Student: An arginine sits on a loop between helices of our target, a DUF4240 domain-containing protein. The target reads: MGPDHIPDWFWEVLKATRPRLSALELWLESQPREVLEAFALAYESAADSLADFSEGVSVDGDVWSEDSTEDLCMWVVGQGCGLWSSVIAGEVQLEEAAQMYLGRARLLPDCVVPWDEDVSNPEHRGYQSPWTIVQGIYRTRFAEELHERFGVPEEVARPGR

The starting 68-residue minibinder reads: SKSPKEIVLEAIQAFIEKIRFDPDFEKLLSQAINLPHALAEDKVSPEEALKQLNEIIKEYERQDKARN

Predicted structure:
């Protein structure tokens, strides 16, 4: 997986539809299978470049689980290229992004335009997100999970189904 | 000097920015978003993408006029 080359169209879709998740959902619903897979692959590649999830982000002296660290990174990608690039470059620490994700102070208003669901549900940021939308559409249309298609890590044995 | 692909992409992006915050045009936005992807994958020529953009803009103008 090439972590540093996320296609421009991926970021352009997020930018064009933000802040309305319904606009992104409408676009994704109209796409063929291969575009849904390419969107999800770009998303996962961008998230994977932010951290080694197994090492966990340290927030307030607590090391987060692999799953929670992954959720944070997925949320960062969903906020668009600006925040993602800032974290990649070390301009914003992943721990700082975690404070934004938790709804605490220190938002960077010129870098982030929150999705409407994050504004509506500040205690559960990322509960409805571009990542959950594409996964839901894929599952509904193909009766198959995206992770079963391409997202299984090589170090993890392929689970059944 | 910009290629025809780059010129057309910039026109598409400018139109998307014009309409993206207005929920009345969500379907037109969805159609316009297809064009950058199709160009990037070489599924359409720059000439064909521009033709499709102009059709979307024409429909936008009709809908915008009708809602006033």
């Amino acid at each position: 997986m090439g972590p540093d080359h996320i296609p421009d169209w991926f970021w352009e879709v997020l930018k064009a539809t933000r802040p309305r998740l319904s606009a992104l959902e409408l676009w994704l619903e109209s796409q063929p299978r291969e575009v849904l897979e390419a969107f999800a692959l770009a998303y996962e590649s961008a998230a994977d470049s932010l951290a080694d999830f197994s090492e966990g982000v340290s927030v307030d002296g607590d090391v987060w689980s692999e799953d929670s660290t992954e959720d944070l990174c997925m949320w960062v990608v969903g906020q668009g290229c600006g925040l993602w690039s800032s974290v990649i470059a070390g301009e914003v620490q992943l721990e700082e992004a975690a404070q934004m994700y938790l709804g605490r102070a220190r938002l960077l208003p010129d870098c982030v335009v929150p999705w409407d669901e994050d504004v509506s549900n500040p205690e559960h940021r990322g509960y409805q997100s571009p990542w959950t939308i594409v996964q839901g559409i894929y599952r509904t249309r193909f009766a198959e999970e995206l992770h079963e298609r391409f997202g299984v890590p090589e170090e993890v044995a392929r689970p059944g189904r | 000097s910009k290629s025809p692909k780059e010129i057309v992409l910039e026109a598409i992006q400018a139109f998307i920015e014009k309409i993206r915050f207005d929920p009345d045009f969500e379907k037109l936005l969805s159609q316009a978003i297809n064009l950058p992807h199709a160009l990037a994958e070489d599924k359409v020529s720059p000439e064909e993408a521009l033709k499709q953009l102009n059709e979307i803009i024409k429909e936008y103008e009709r809908q915008d006029k009708a809602r006033n």

Tutor: The structures and the effects of every edit are computed predictions, not measurements.

Student: Is Ile16Tyr with Glu26Lys predicted to damage binding?

Tutor: It is, severely, and no reliable pose emerges. Binder Ile16, in helix 1, rests against target Ala16, while Glu26, in helix 2, forms a salt bridge with that arginine, Arg20. Crowding or charge repulsion could be responsible.

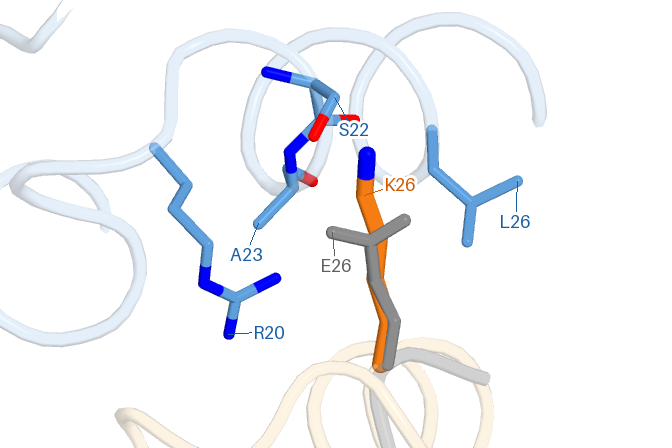
Glu26Lys overlaid on the earlier pose near target Arg20, with the old side chain gray, the new orange and target residues blue. Here and below, any dashes link polar atoms that lie close in one sampled model; only those that persist from model to model count as bonds in the text.

Student: How does Glu26Asp compare with the start in predicted affinity?

Tutor: It far outperforms it and becomes the running best. Aspartate keeps the bridge to target Arg20 while shedding contacts with Ser22, Ala23 and Leu26. Perhaps the shorter acid holds that bridge with less strain.

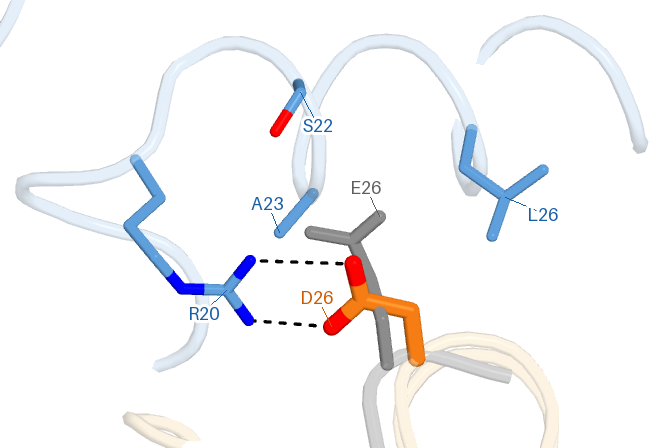
Glu26Asp beside target Arg20, Ser22, Ala23 and Leu26.

Student: Should I expect Pro36Lys to boost binding?

Tutor: No, expect a steep decline. This helix 2 proline has no steady target contact, and the mutant cannot be placed confidently, so contacts leave the drop unexplained.

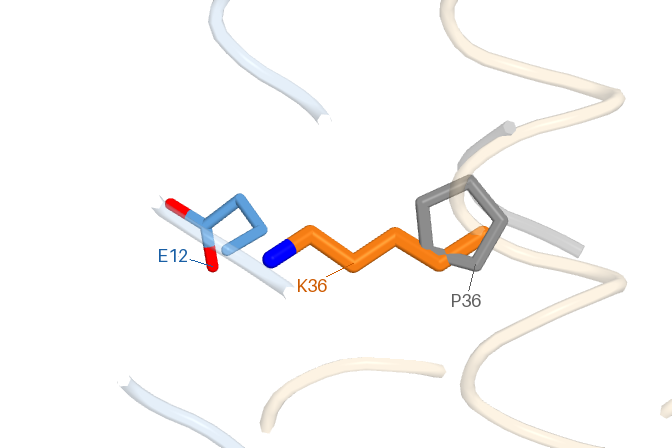
Pro36Lys overlaid on the earlier pose near target Glu12.

Student: Would Asn68Gln be predicted to bind better or worse?

Tutor: Neither; about the same, so Asn68 stays. Neither amide makes lasting contact with the target from the binder's tail.

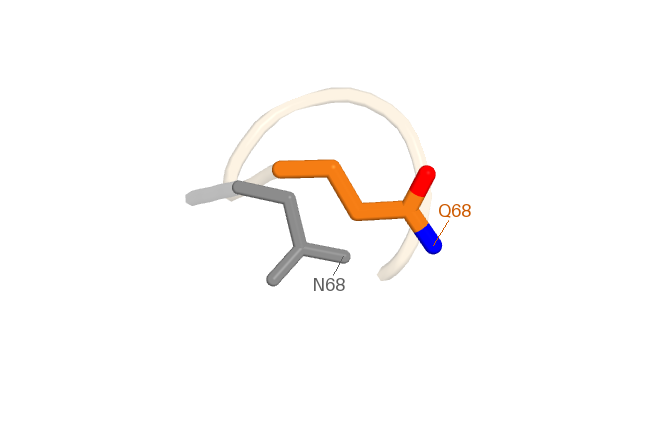
Asn68Gln, with no target residue close enough to draw.

Student: Does Ser30Tyr damage modelled binding?

Tutor: It does, badly. The small helix 2 serine lies against target Trp27, and tyrosine leaves no dependable pose. There is probably too little room for its ring.

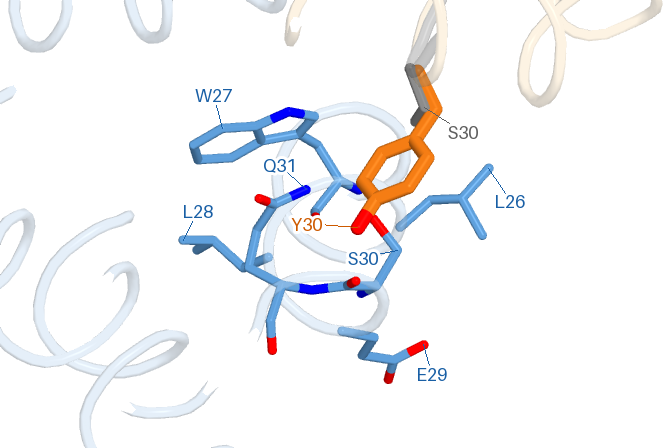
Ser30Tyr overlaid on the earlier pose near target Leu26, Trp27 and Gln31.

Student: How does Asp26Asn compare with the running best?

Tutor: Its predicted affinity falls short. The salt bridge to target Arg20 becomes a hydrogen bond. Since the two side chains are similar in size, the charge itself seems to matter.

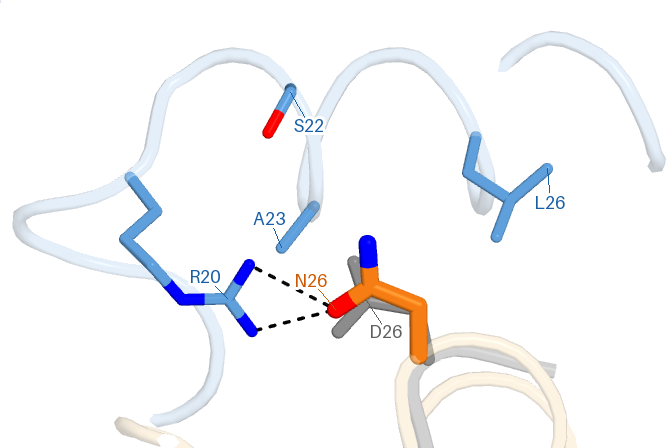
Asp26Asn beside target Arg20 and Ser22.

Student: Should I expect a boost from Asp26Val?

Tutor: No, expect much weaker binding, with no trustworthy pose. Valine offers target Arg20 neither a charge nor a side-chain hydrogen bond, which may be why it costs more than asparagine.

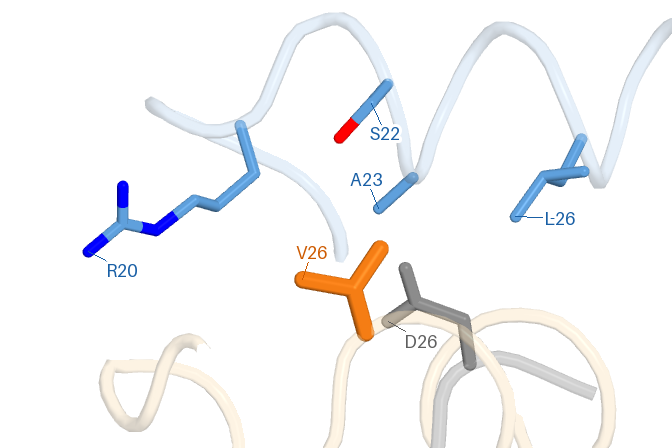
Asp26Val beside target Arg20, Ala23 and Leu26.

Student: Would His37Ile fare better or worse?

Tutor: Better in predicted binding, and it joins Asp26 in the running best. Both side chains reach from helix 2 to target Trp9, but hydrophobic isoleucine may suit the indole ring better. Binder Pro23 also gains contact with target Arg20.

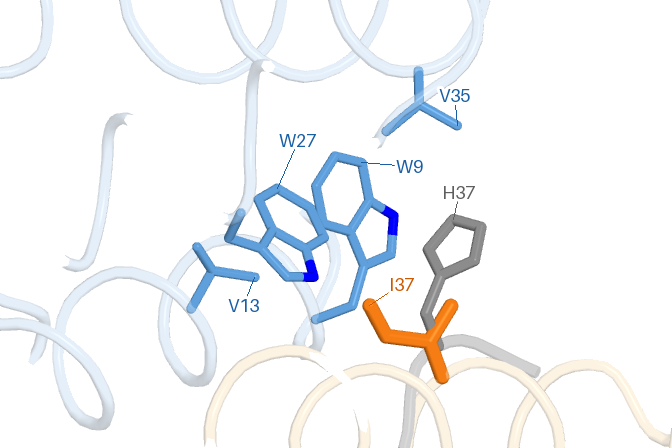
His37Ile beside target Trp9, Val13, Trp27 and Val35.

Student: Assess whether Ser30Asp with Asn34Ile harms predicted binding.

Tutor: It does, greatly, and the pose becomes uncertain. Both original helix 2 residues meet target Trp27, serine by packing and asparagine by a hydrogen bond. Burying a charge or removing that bond could each hurt; this mutant cannot separate them.

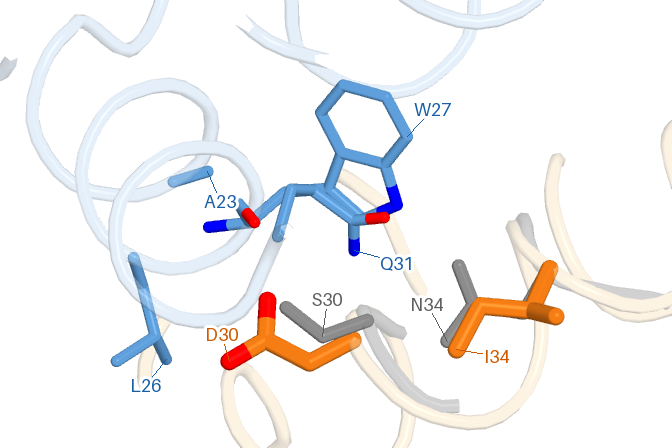
Ser30Asp and Asn34Ile overlaid on the earlier pose near target Trp27 and Gln31.

Student: How does Phe21Asp with Ala66Glu compare with the running best?

Tutor: It falls far short in predicted affinity. The binder's loop phenylalanine leans on target Pro19, whereas aspartate finds no steady partner. Packing elsewhere on target Ala16 and Trp27 is also reduced, despite some new contacts. Position 66, in helix 3, engages the target neither before nor after, so Phe21Asp is the likelier cause, though it is not isolated.

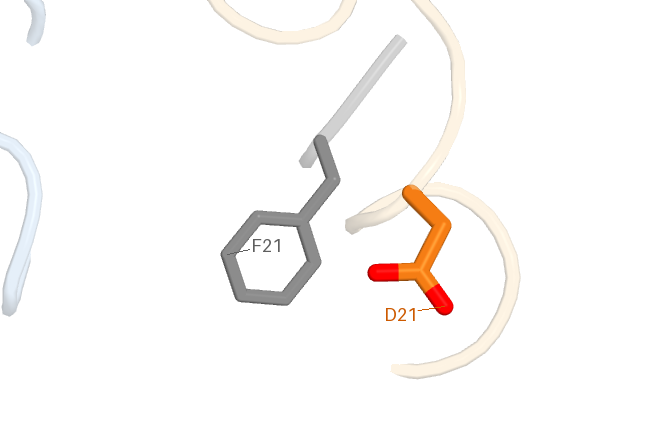
Phe21Asp, with the old binder overlaid on the new pose and no target residue close enough to draw.

Student: Should I expect Gln13Lys with Pro36Lys to boost binding?

Tutor: Yes, a boost is predicted, and both enter the running best. Binder Gln13, in helix 1, gives up its hydrogen bond to target Glu12, and Lys36 forms a salt bridge with that glutamate. Binder Lys13 sits near target Lys15, normally an unfavorable pairing. Pro36Lys alone fares far worse in the earlier His37 design, so context seems decisive; perhaps replacing Gln13 frees Glu12 for a new partner.

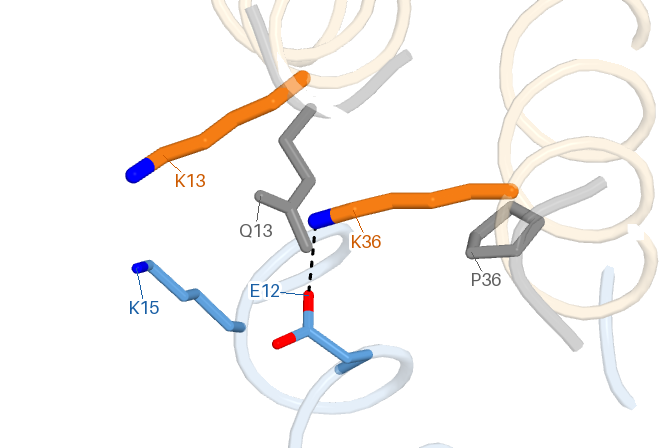
Gln13Lys and Pro36Lys beside target Glu12 and Lys15.

Student: Would Asn34Asp do better or worse?

Tutor: Its predicted binding is far worse. Hydrogen bonds to target Trp27 and Gln31 vanish, and the pose shifts. Asparagine can both donate and accept hydrogen bonds, while charged aspartate only accepts, which probably suits this spot poorly.

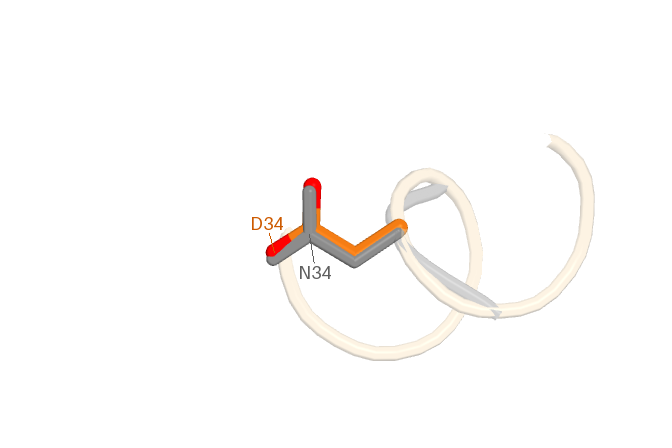
Asn34Asp, with the old binder overlaid on the new pose and no target residue close enough to draw.

Student: Is Phe21Gln expected to damage binding?

Tutor: It isn't; predicted binding is stable, though Phe21 stays. Packing against target Pro19 gives way to a glancing touch on target Arg20, while the binder's own Arg20 gains a hydrogen bond to the backbone of target Ala16. The ring appears dispensable, so any harm from aspartate here may reflect its charge or shortness.

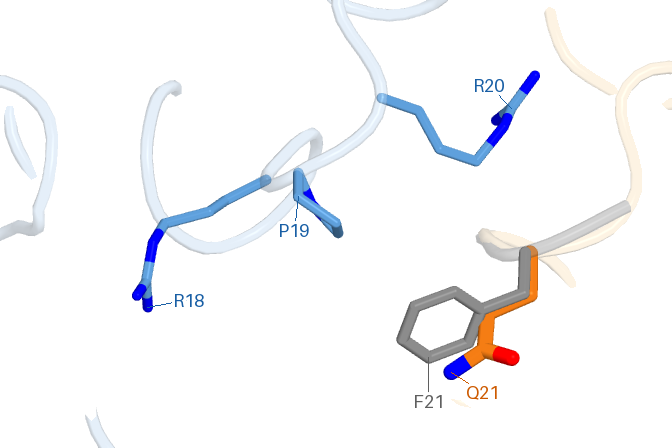
Phe21Gln beside target Arg18, Pro19 and Arg20.

Student: How does Lys27Ala with Lys36Tyr compare in predicted affinity?

Tutor: It matches the running best closely and is not carried forward. Binder position 27, in helix 2, only grazes target Leu26 either way. Tyr36 trades the salt bridge for packing on target Trp9 and Glu12, binder Glu41 gains a hydrogen bond to Trp9, and the two like-charged lysines part. These changes may offset one another.

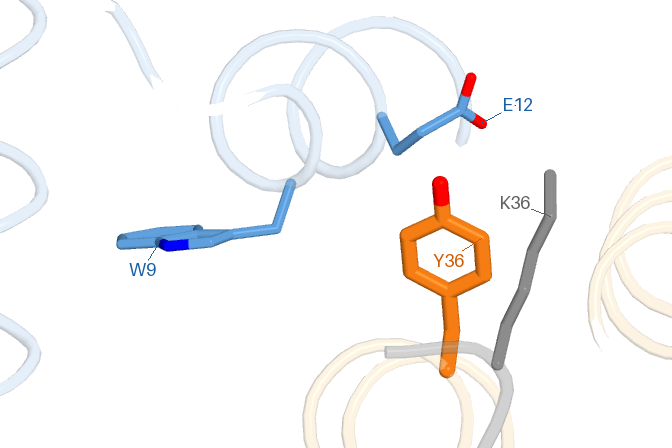
Lys36Tyr beside target Trp9 and Glu12.

Student: Should I expect a boost from Arg20Lys in the binder?

Tutor: No, expect no change, so arginine stays. From helix 1, lysine keeps the hydrogen bonds to the backbone of target Lys15 and Arg18, though packing on Ala16 is lost. Either long, positive donor seems to serve.

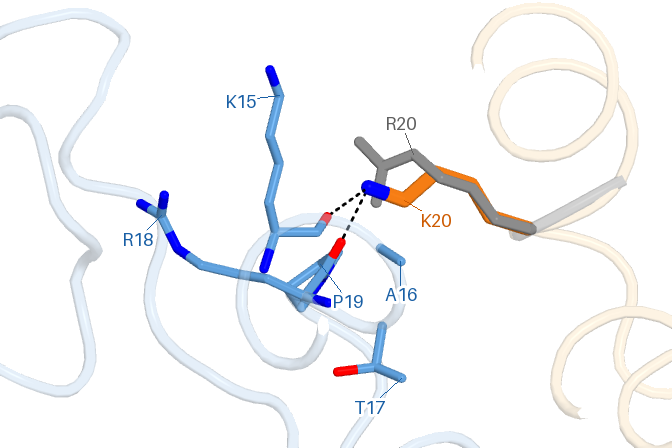
Arg20Lys beside target Lys15, Ala16 and Arg18.

Student: Would Leu29Ile be expected to bind better or worse?

Tutor: Far worse. This helix 2 leucine just brushes target Ala16 and Ala23, and isoleucine brushes Ala16 and Arg20, which hardly explains the loss. Branching nearer the backbone might disturb the binder's own packing.

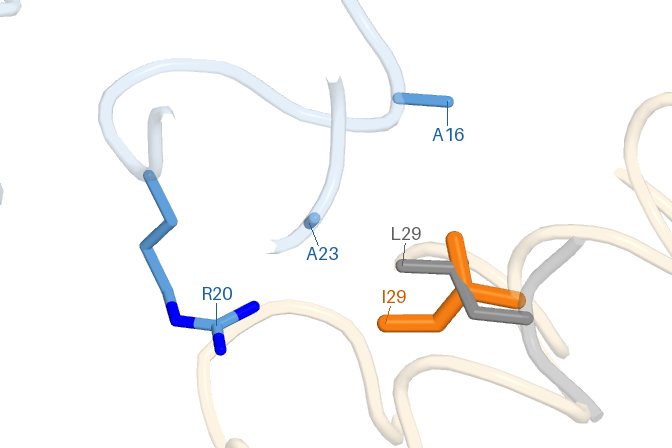
Leu29Ile beside target Ala16, Arg20 and Ala23.

Student: Which design is best overall?

Tutor: The one carrying Gln13Lys, Glu26Asp, Pro36Lys and His37Ile. It has a confidently modelled interface and is predicted to bind far better than the start: SKSPKEIVLEAIKAFIEKIRFDPDFDKLLSQAINLKIALAEDKVSPEEALKQLNEIIKEYERQDKARN

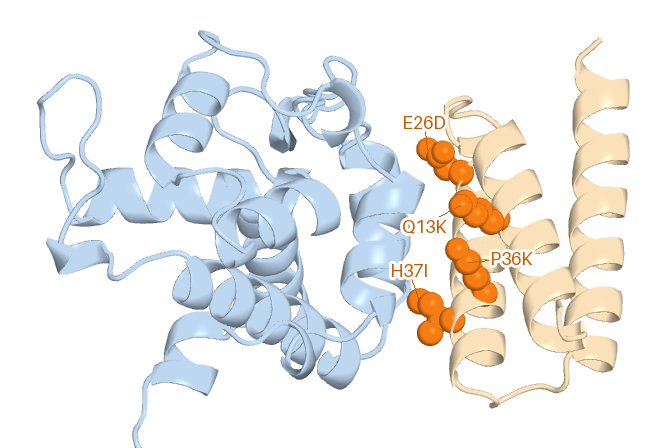
The final complex, target pale blue and binder pale orange, with side chains that differ from the start as orange spheres.

Student: So what does this target want from a binder?

Tutor: The predictions favor an interface carried largely by helix 2: a short acid at 26 for target Arg20, a small residue at 30 against Trp27, asparagine at 34 for Trp27 and Gln31, and hydrophobic isoleucine at 37 on Trp9. Lysine at 36 suits target Glu12 when accompanied by binder Lys13, and tyrosine does about as well alongside Lys27Ala. Binder position 20 can be arginine or lysine, bonding to the target's backbone, and 21 accepts phenylalanine or glutamine. Binder Ile16 and Ile33 cover target Ala16, though neither is varied alone.

The predictions disfavor losing the charge at 26, a bulky ring at 30, aspartate at 34 and probably at 21, and isoleucine in place of Leu29.